The binder covers a surface of the bacterial phosphohistidine phosphatase SixA that is formed by several loops and neighboring helices. Histidines and charged side chains lie there beside a small nonpolar patch of methionine, proline and leucine.

Target sequence: MKLYLIQHGEAKTKEEDSSRPLTDIGIGNVRRIASYAAKHLNVKPHQIIHSGAARAEQTAQIFMEHLKPAGGMKALEYLSPMDDPEIWAERVSDIKDDLMLVGHLPNIKRITSVLLCGNPDNAIVNFQNGGIVCLSREESGNWVICWVLLPDMID

The starting design is a 68-residue minibinder with three helices: QFSPEELELIRLFQEEIERAIRNGDASLDMLEDMMEVAEERIDRVIPGKEGSRAEAKRVLRRFFERHR

Folding the sequences together gives this model.
């Protein structure tokens, strides 16, 4: 089972726009990443889940347009920045279909740490806005890193 | 000036900011995400208290800048 974890693209501050949508740079970076992932990394999640924040929804929508997951996209709880990482770590351990999650730091980094080493506070993988961390669950139930794709790595 | 409940929320967010700095994750974008959650949680404790939200935001931003 493949799990794709995404930090939303660069977003405006609340002072710039109270709904904090993506900046033009954020949109461009997410488009480049989504295009690269679709073309070169065979990224095919069944469904895209996001936190419900405007910046996460916009990021998810760009991936939706490039990947066209059969299960569509949906907002679910427990992907906000300060949410308990154990909730999604437990959920993804029971899910069979490949899944993409669009969320925020520190939450998604802590989810990766729970899956990889059982401790949310041990840093293992770095994220960037609009980047993807790909994990896979092996038959043993153990999780491994497949790859990381960050905007600074392409172009 | 903060109630005990507000102080506890501020301490929890300071711990998470400190953890992120130690892990090399500290960025202005992450801080903005965390500040948004902090404002929302303070609103649940004392709804409509704009002074407390603004003050908590200043405390957390100052803490981030000092420790980044």

All structures and outcomes come from computational prediction, not measurement. Each variant is made from, and compared with, the best design so far, called the working design. Substitutions are always in the binder.

## Variant 1: Glu36Arg

Glu36Arg is strongly disfavored by the calculation. Glu36, in helix 2, forms a salt bridge with target Arg55, whereas the variant has no reliable placement on the target. Charge reversal probably turns that attraction into repulsion.

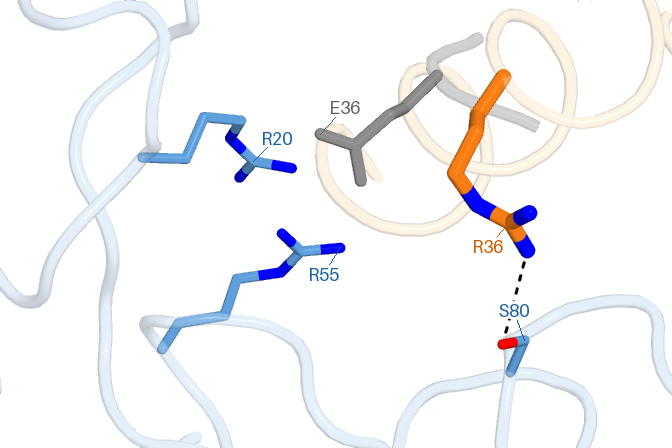
Glu36Arg near target Arg20, Arg55 and Ser80, with the old side chain gray, the new one orange and target residues blue. These views use one predicted model apiece and draw its polar contacts as dashes; the description keeps to bonds found in a majority of the models.

## Variant 2: Asp33Glu

Asp33Glu reduces predicted binding. From helix 2, Asp33 hydrogen-bonds to target His8 and His104 and pairs with target Arg20 and Arg55. Glutamate keeps these links except the one to Arg20, while contacts elsewhere rearrange. The site appears to suit the shorter acid.

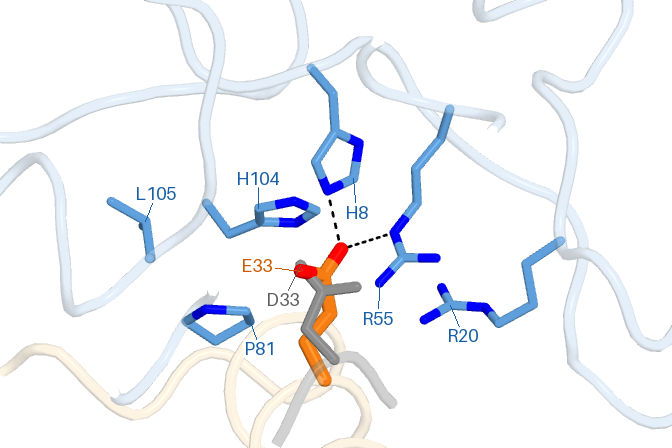
Asp33Glu among target His8, Arg20, Arg55, Pro81, His104 and Leu105.

## Variant 3: Leu12His

Leu12His is predicted to be beneficial, and the variant becomes the working design. Neither side chain at this helix 1 position makes a persistent target contact. Binder Glu16 gains a salt bridge with target Arg110, so the effect may be indirect.

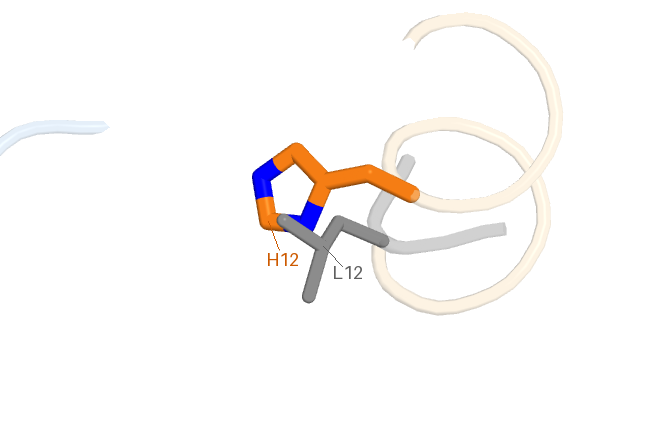
Leu12His, with no target residue close enough to draw.

## Variant 4: Glu36Asp

Glu36Asp leaves predicted binding essentially unchanged and is not retained. Aspartate preserves the salt bridge with target Arg55 and adds others with target Lys14 and Arg20. The shorter acid is tolerated, but the added pairings bring no clear gain here.

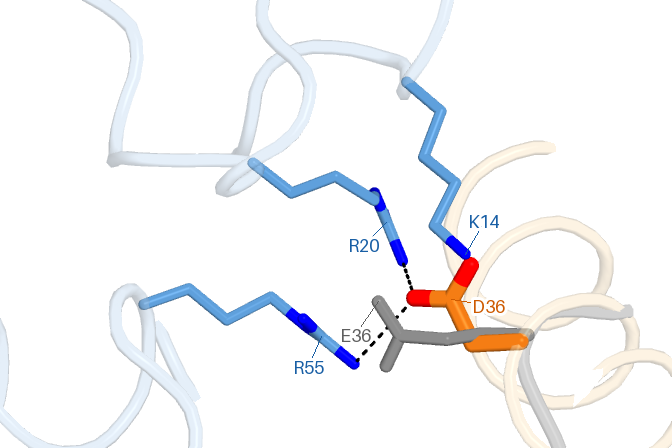
Glu36Asp beside target Lys14, Arg20 and Arg55.

## Variant 5: Asp25Thr

The calculation disfavors Asp25Thr. Asp25, in the loop between helices 1 and 2, lies against target Lys109 and forms a salt bridge with it. Threonine still touches the lysine but is uncharged, which probably accounts for the loss.

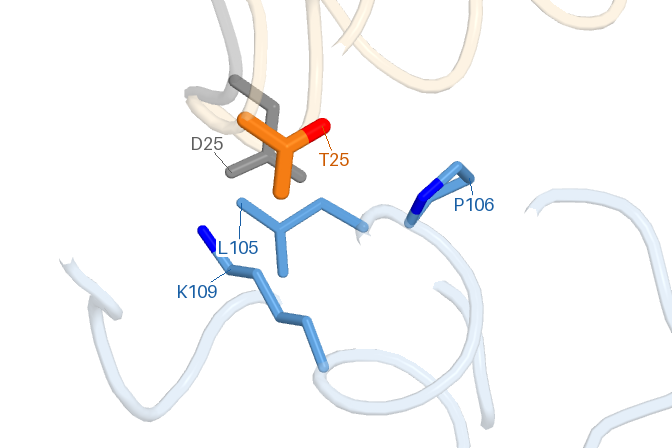
Asp25Thr near target Leu105, Pro106 and Lys109.

## Variant 6: Asp29Leu

Asp29Leu is predicted to be highly deleterious. Asp29, early in helix 2, hydrogen-bonds to target Asn129; with leucine, the model cannot position the binder with confidence. A nonpolar side chain is plausibly a poor match for these polar surroundings.

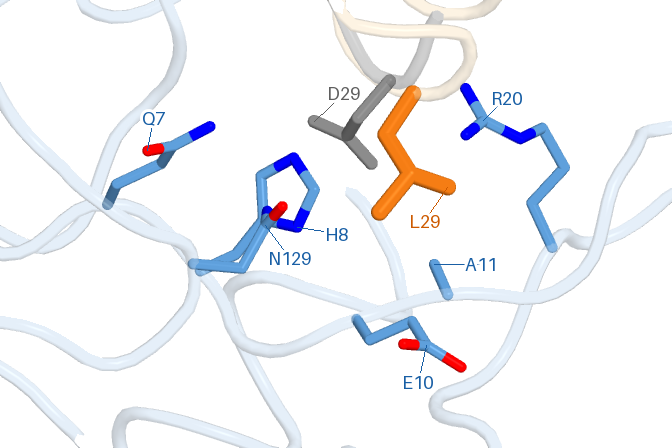
Asp29Leu among target Gln7, His8, Glu10, Ala11, Arg20 and Asn129.

## Variant 7: Lys57Gly

Lys57Gly is predicted to be neutral and is not carried forward. Glycine removes the salt bridge between this helix 3 position and target Glu15, suggesting that the pair contributes little.

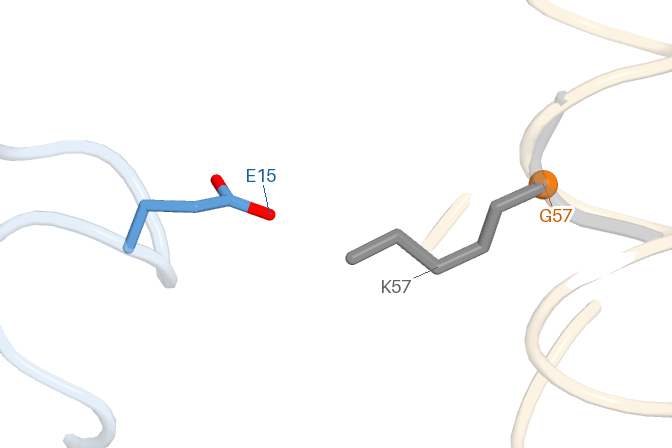
Lys57Gly opposite target Glu15.

## Variant 8: Phe2Leu

With Phe2Leu, predicted binding is reduced. Neither residue in this N-terminal loop stays in contact with the target. Elsewhere, binder Asp29 gains a hydrogen bond to target His8, and binder Asp33 loses its packing against target His104. These shifts do not clearly explain the result.

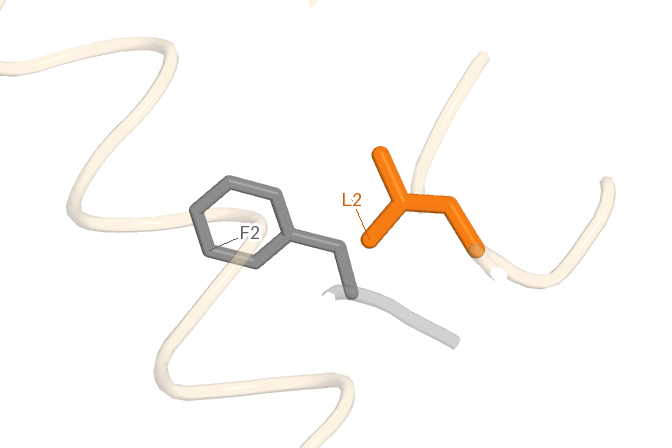
Phe2Leu, with no target residue within drawing range.

## Variant 9: Asn23Lys

Asn23Lys sharply reduces predicted binding. At the end of helix 1, Asn23 rests against target Ala123 and makes a backbone hydrogen bond to target Lys109. Lysine trades these for a salt bridge and a backbone contact with target Asp121, and binder Asp33 no longer packs against target His104. The new charge pair apparently cannot replace the original close fit.

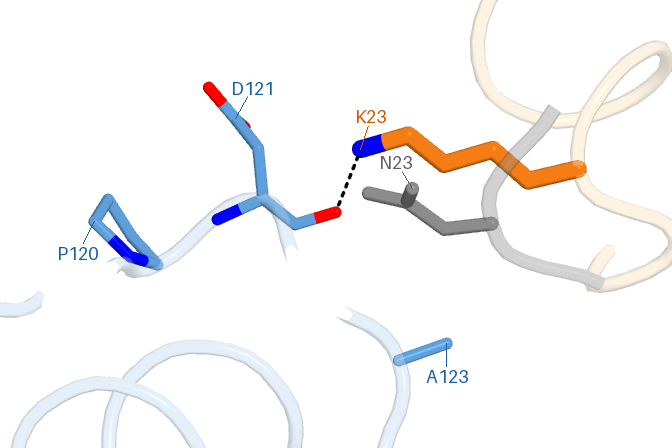
Asn23Lys near target Pro120, Asp121 and Ala123.

## Variant 10: Ala20Gly

Ala20Gly is predicted to be deleterious. Binder Ala20, in helix 1, only grazes target Pro106 and Arg110, and glycine makes no lasting contact. Losing the methyl group may loosen the fit or destabilize the helix.

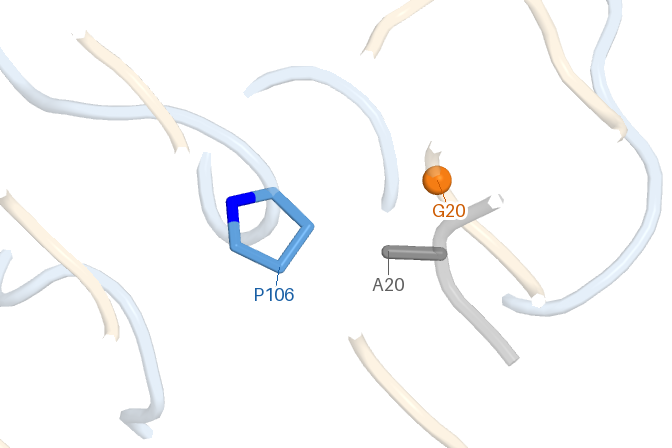
Ala20Gly beside target Pro106.

## Variant 11: Phe13Lys

The calculation strongly disfavors Phe13Lys. Binder Phe13, in helix 1, lies against target Met82, and the lysine variant yields no dependable binding arrangement. A charged side chain is probably a poor substitute for the aromatic ring on this nonpolar patch.

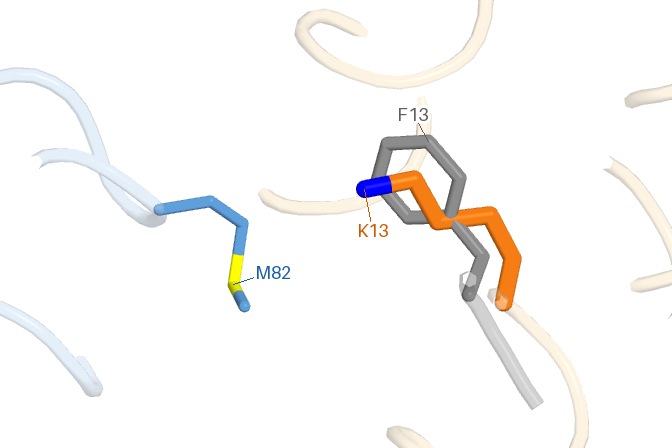
Phe13Lys facing target Met82.

## Variant 12: Asp25Tyr

Predicted binding falls with Asp25Tyr. Tyrosine contacts target Pro106 as well as Lys109, but the salt bridge is gone, as is the backbone hydrogen bond from binder Asn23 to that lysine. Together with the threonine variant, this suggests that charge matters more here than added packing.

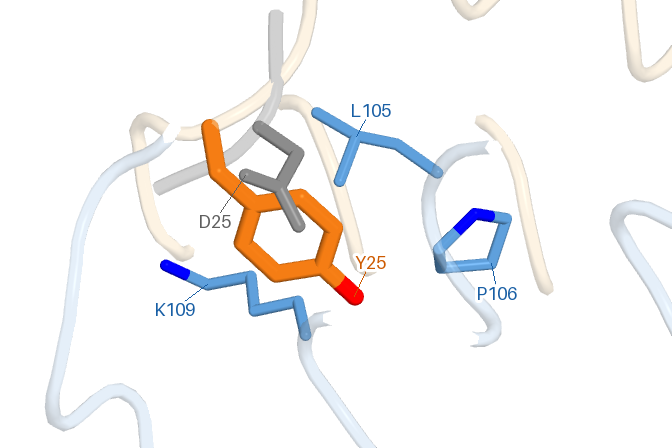
Asp25Tyr near target Leu105, Pro106 and Lys109.

## Variant 13: Ala20Gln

Ala20Gln is disfavored by the calculation. Glutamine presses against target Pro106, which alanine only brushes, but binder Asn23 loses its backbone hydrogen bond to target Lys109. Since glycine also fares worse, the space seems best suited to a small side chain.

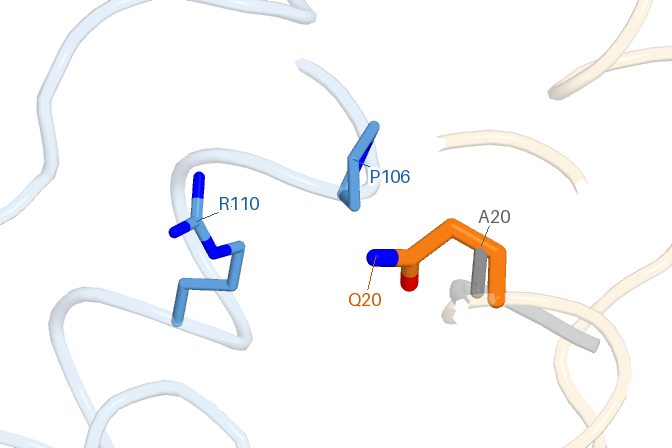
Ala20Gln beside target Pro106 and Arg110.

## Variant 14: Asp29Gln, Glu55Ala, Ala56Met

Together, Asp29Gln, Glu55Ala and Ala56Met improve predicted binding, and all three enter the working design. Where Asp29 hydrogen-bonds to target Asn129, glutamine packs against target Glu10 and Asn129 and hydrogen-bonds to the backbone of target Ala11. Binder positions 55 and 56, in helix 3, have no persistent target contact before or after. No variant isolates these substitutions, so none can be credited alone. The salt bridge between binder Glu16 and target Arg110 disappears, suggesting that it is dispensable.

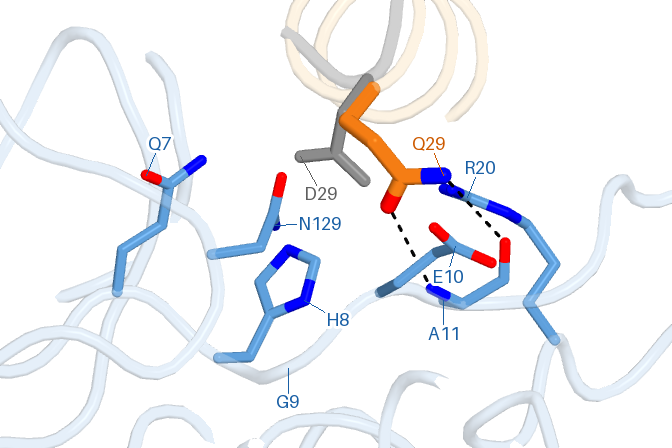
Asp29Gln among target Gln7, His8, Gly9, Glu10, Ala11, Arg20 and Asn129.

## Variant 15: Phe13Leu, Glu36Gly, Glu39Asp

The combination of Phe13Leu, Glu36Gly and Glu39Asp is predicted to be severely deleterious. It removes the ring that contacts target Met82, deletes the acid paired with target Arg55, and shortens the helix 2 acid paired with target Lys14. No credible complex emerges, and the individual effects cannot be separated.

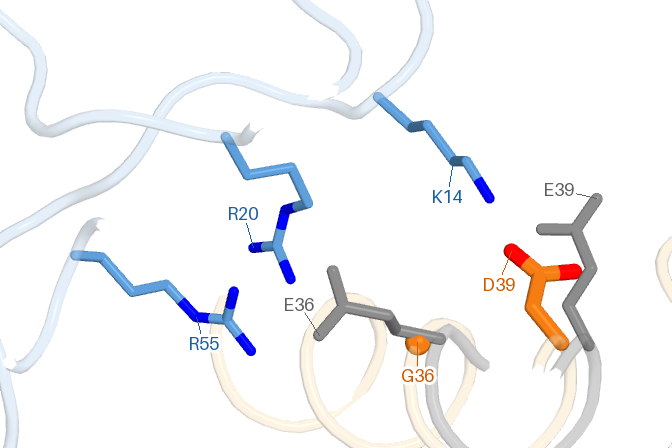
Glu36Gly and Glu39Asp near target Lys14, Arg20 and Arg55, with the variant overlaid on the earlier design's pose.

## Variant 16: Asp25Met, Glu32Trp, Glu36Arg

Asp25Met, Glu32Trp and Glu36Arg together greatly reduce predicted binding. The acids paired with target Lys109 and Arg55 are lost, and the binder's position becomes uncertain. Replacing Glu32, in helix 2, removes a like charge near target Glu15, but any benefit is hidden. Glu36Arg, strongly disfavored alone, may be enough to explain the result.

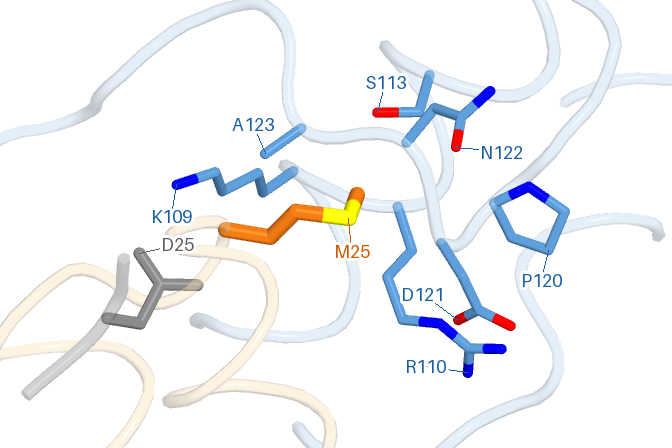
Asp25Met near target Lys109, Arg110, Asp121 and Ala123, with the variant overlaid on the earlier design's pose.

## Variant 17: Glu36Asp

Glu36Asp is favored by the calculation in this background and is retained. As in variant 4, aspartate extends the pairing with target Arg55 to Lys14 and Arg20. It now also packs against Lys14, while binder Glu32 gains contact with target Thr13. Its value may therefore depend on the substitutions introduced in variant 14.

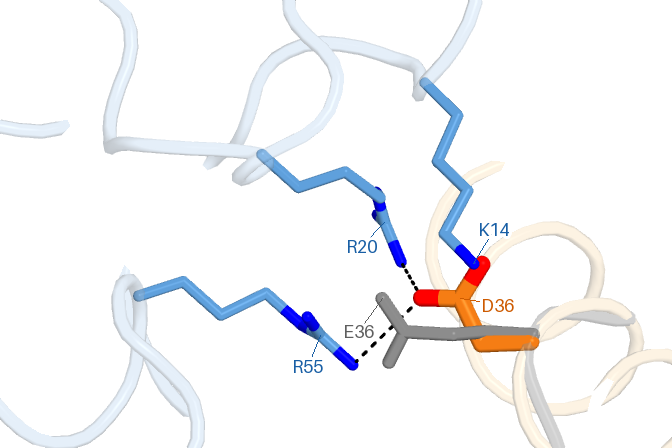
Glu36Asp beside target Lys14, Arg20 and Arg55.

## The resulting design

Variant 17 is the best design overall, with a confidently modelled interface and much better predicted binding than the starting design. It carries Leu12His, Asp29Gln, Glu36Asp, Glu55Ala and Ala56Met.

Final sequence: QFSPEELELIRHFQEEIERAIRNGDASLQMLEDMMDVAEERIDRVIPGKEGSRAAMKRVLRRFFERHR

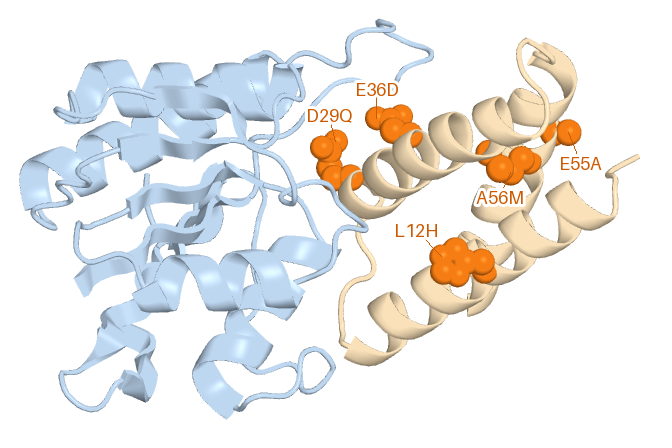
The final complex, with the target pale blue, the binder pale orange and side chains that differ from the start shown as orange spheres.

## What the predictions favor

The predictions favor acids along helix 2, facing the target's basic cluster of Lys14, Arg20 and Arg55. Aspartate is preferred over glutamate at binder position 33, where it also engages target His8 and His104, and it matches or exceeds glutamate at position 36. The loop residue Asp25 supplies a further acid for target Lys109.

Binder Phe13, Met30, Met34 and Val37 cover the nonpolar patch of target Pro81, Met82, Leu105 and Pro106, although only Phe13 is varied here. Binder position 20 is best kept as alanine and position 23 as asparagine. Position 29 suits a polar side chain, with glutamine in the best design, while the salt bridge from binder Lys57 appears optional.

The calculations argue against positive charge at binder positions 13, 23 and 36, leucine at 29, and uncharged replacements at 25. Positions away from the target, such as 2 and 12, can still shift predicted binding, and an added salt bridge does not by itself signal a better design.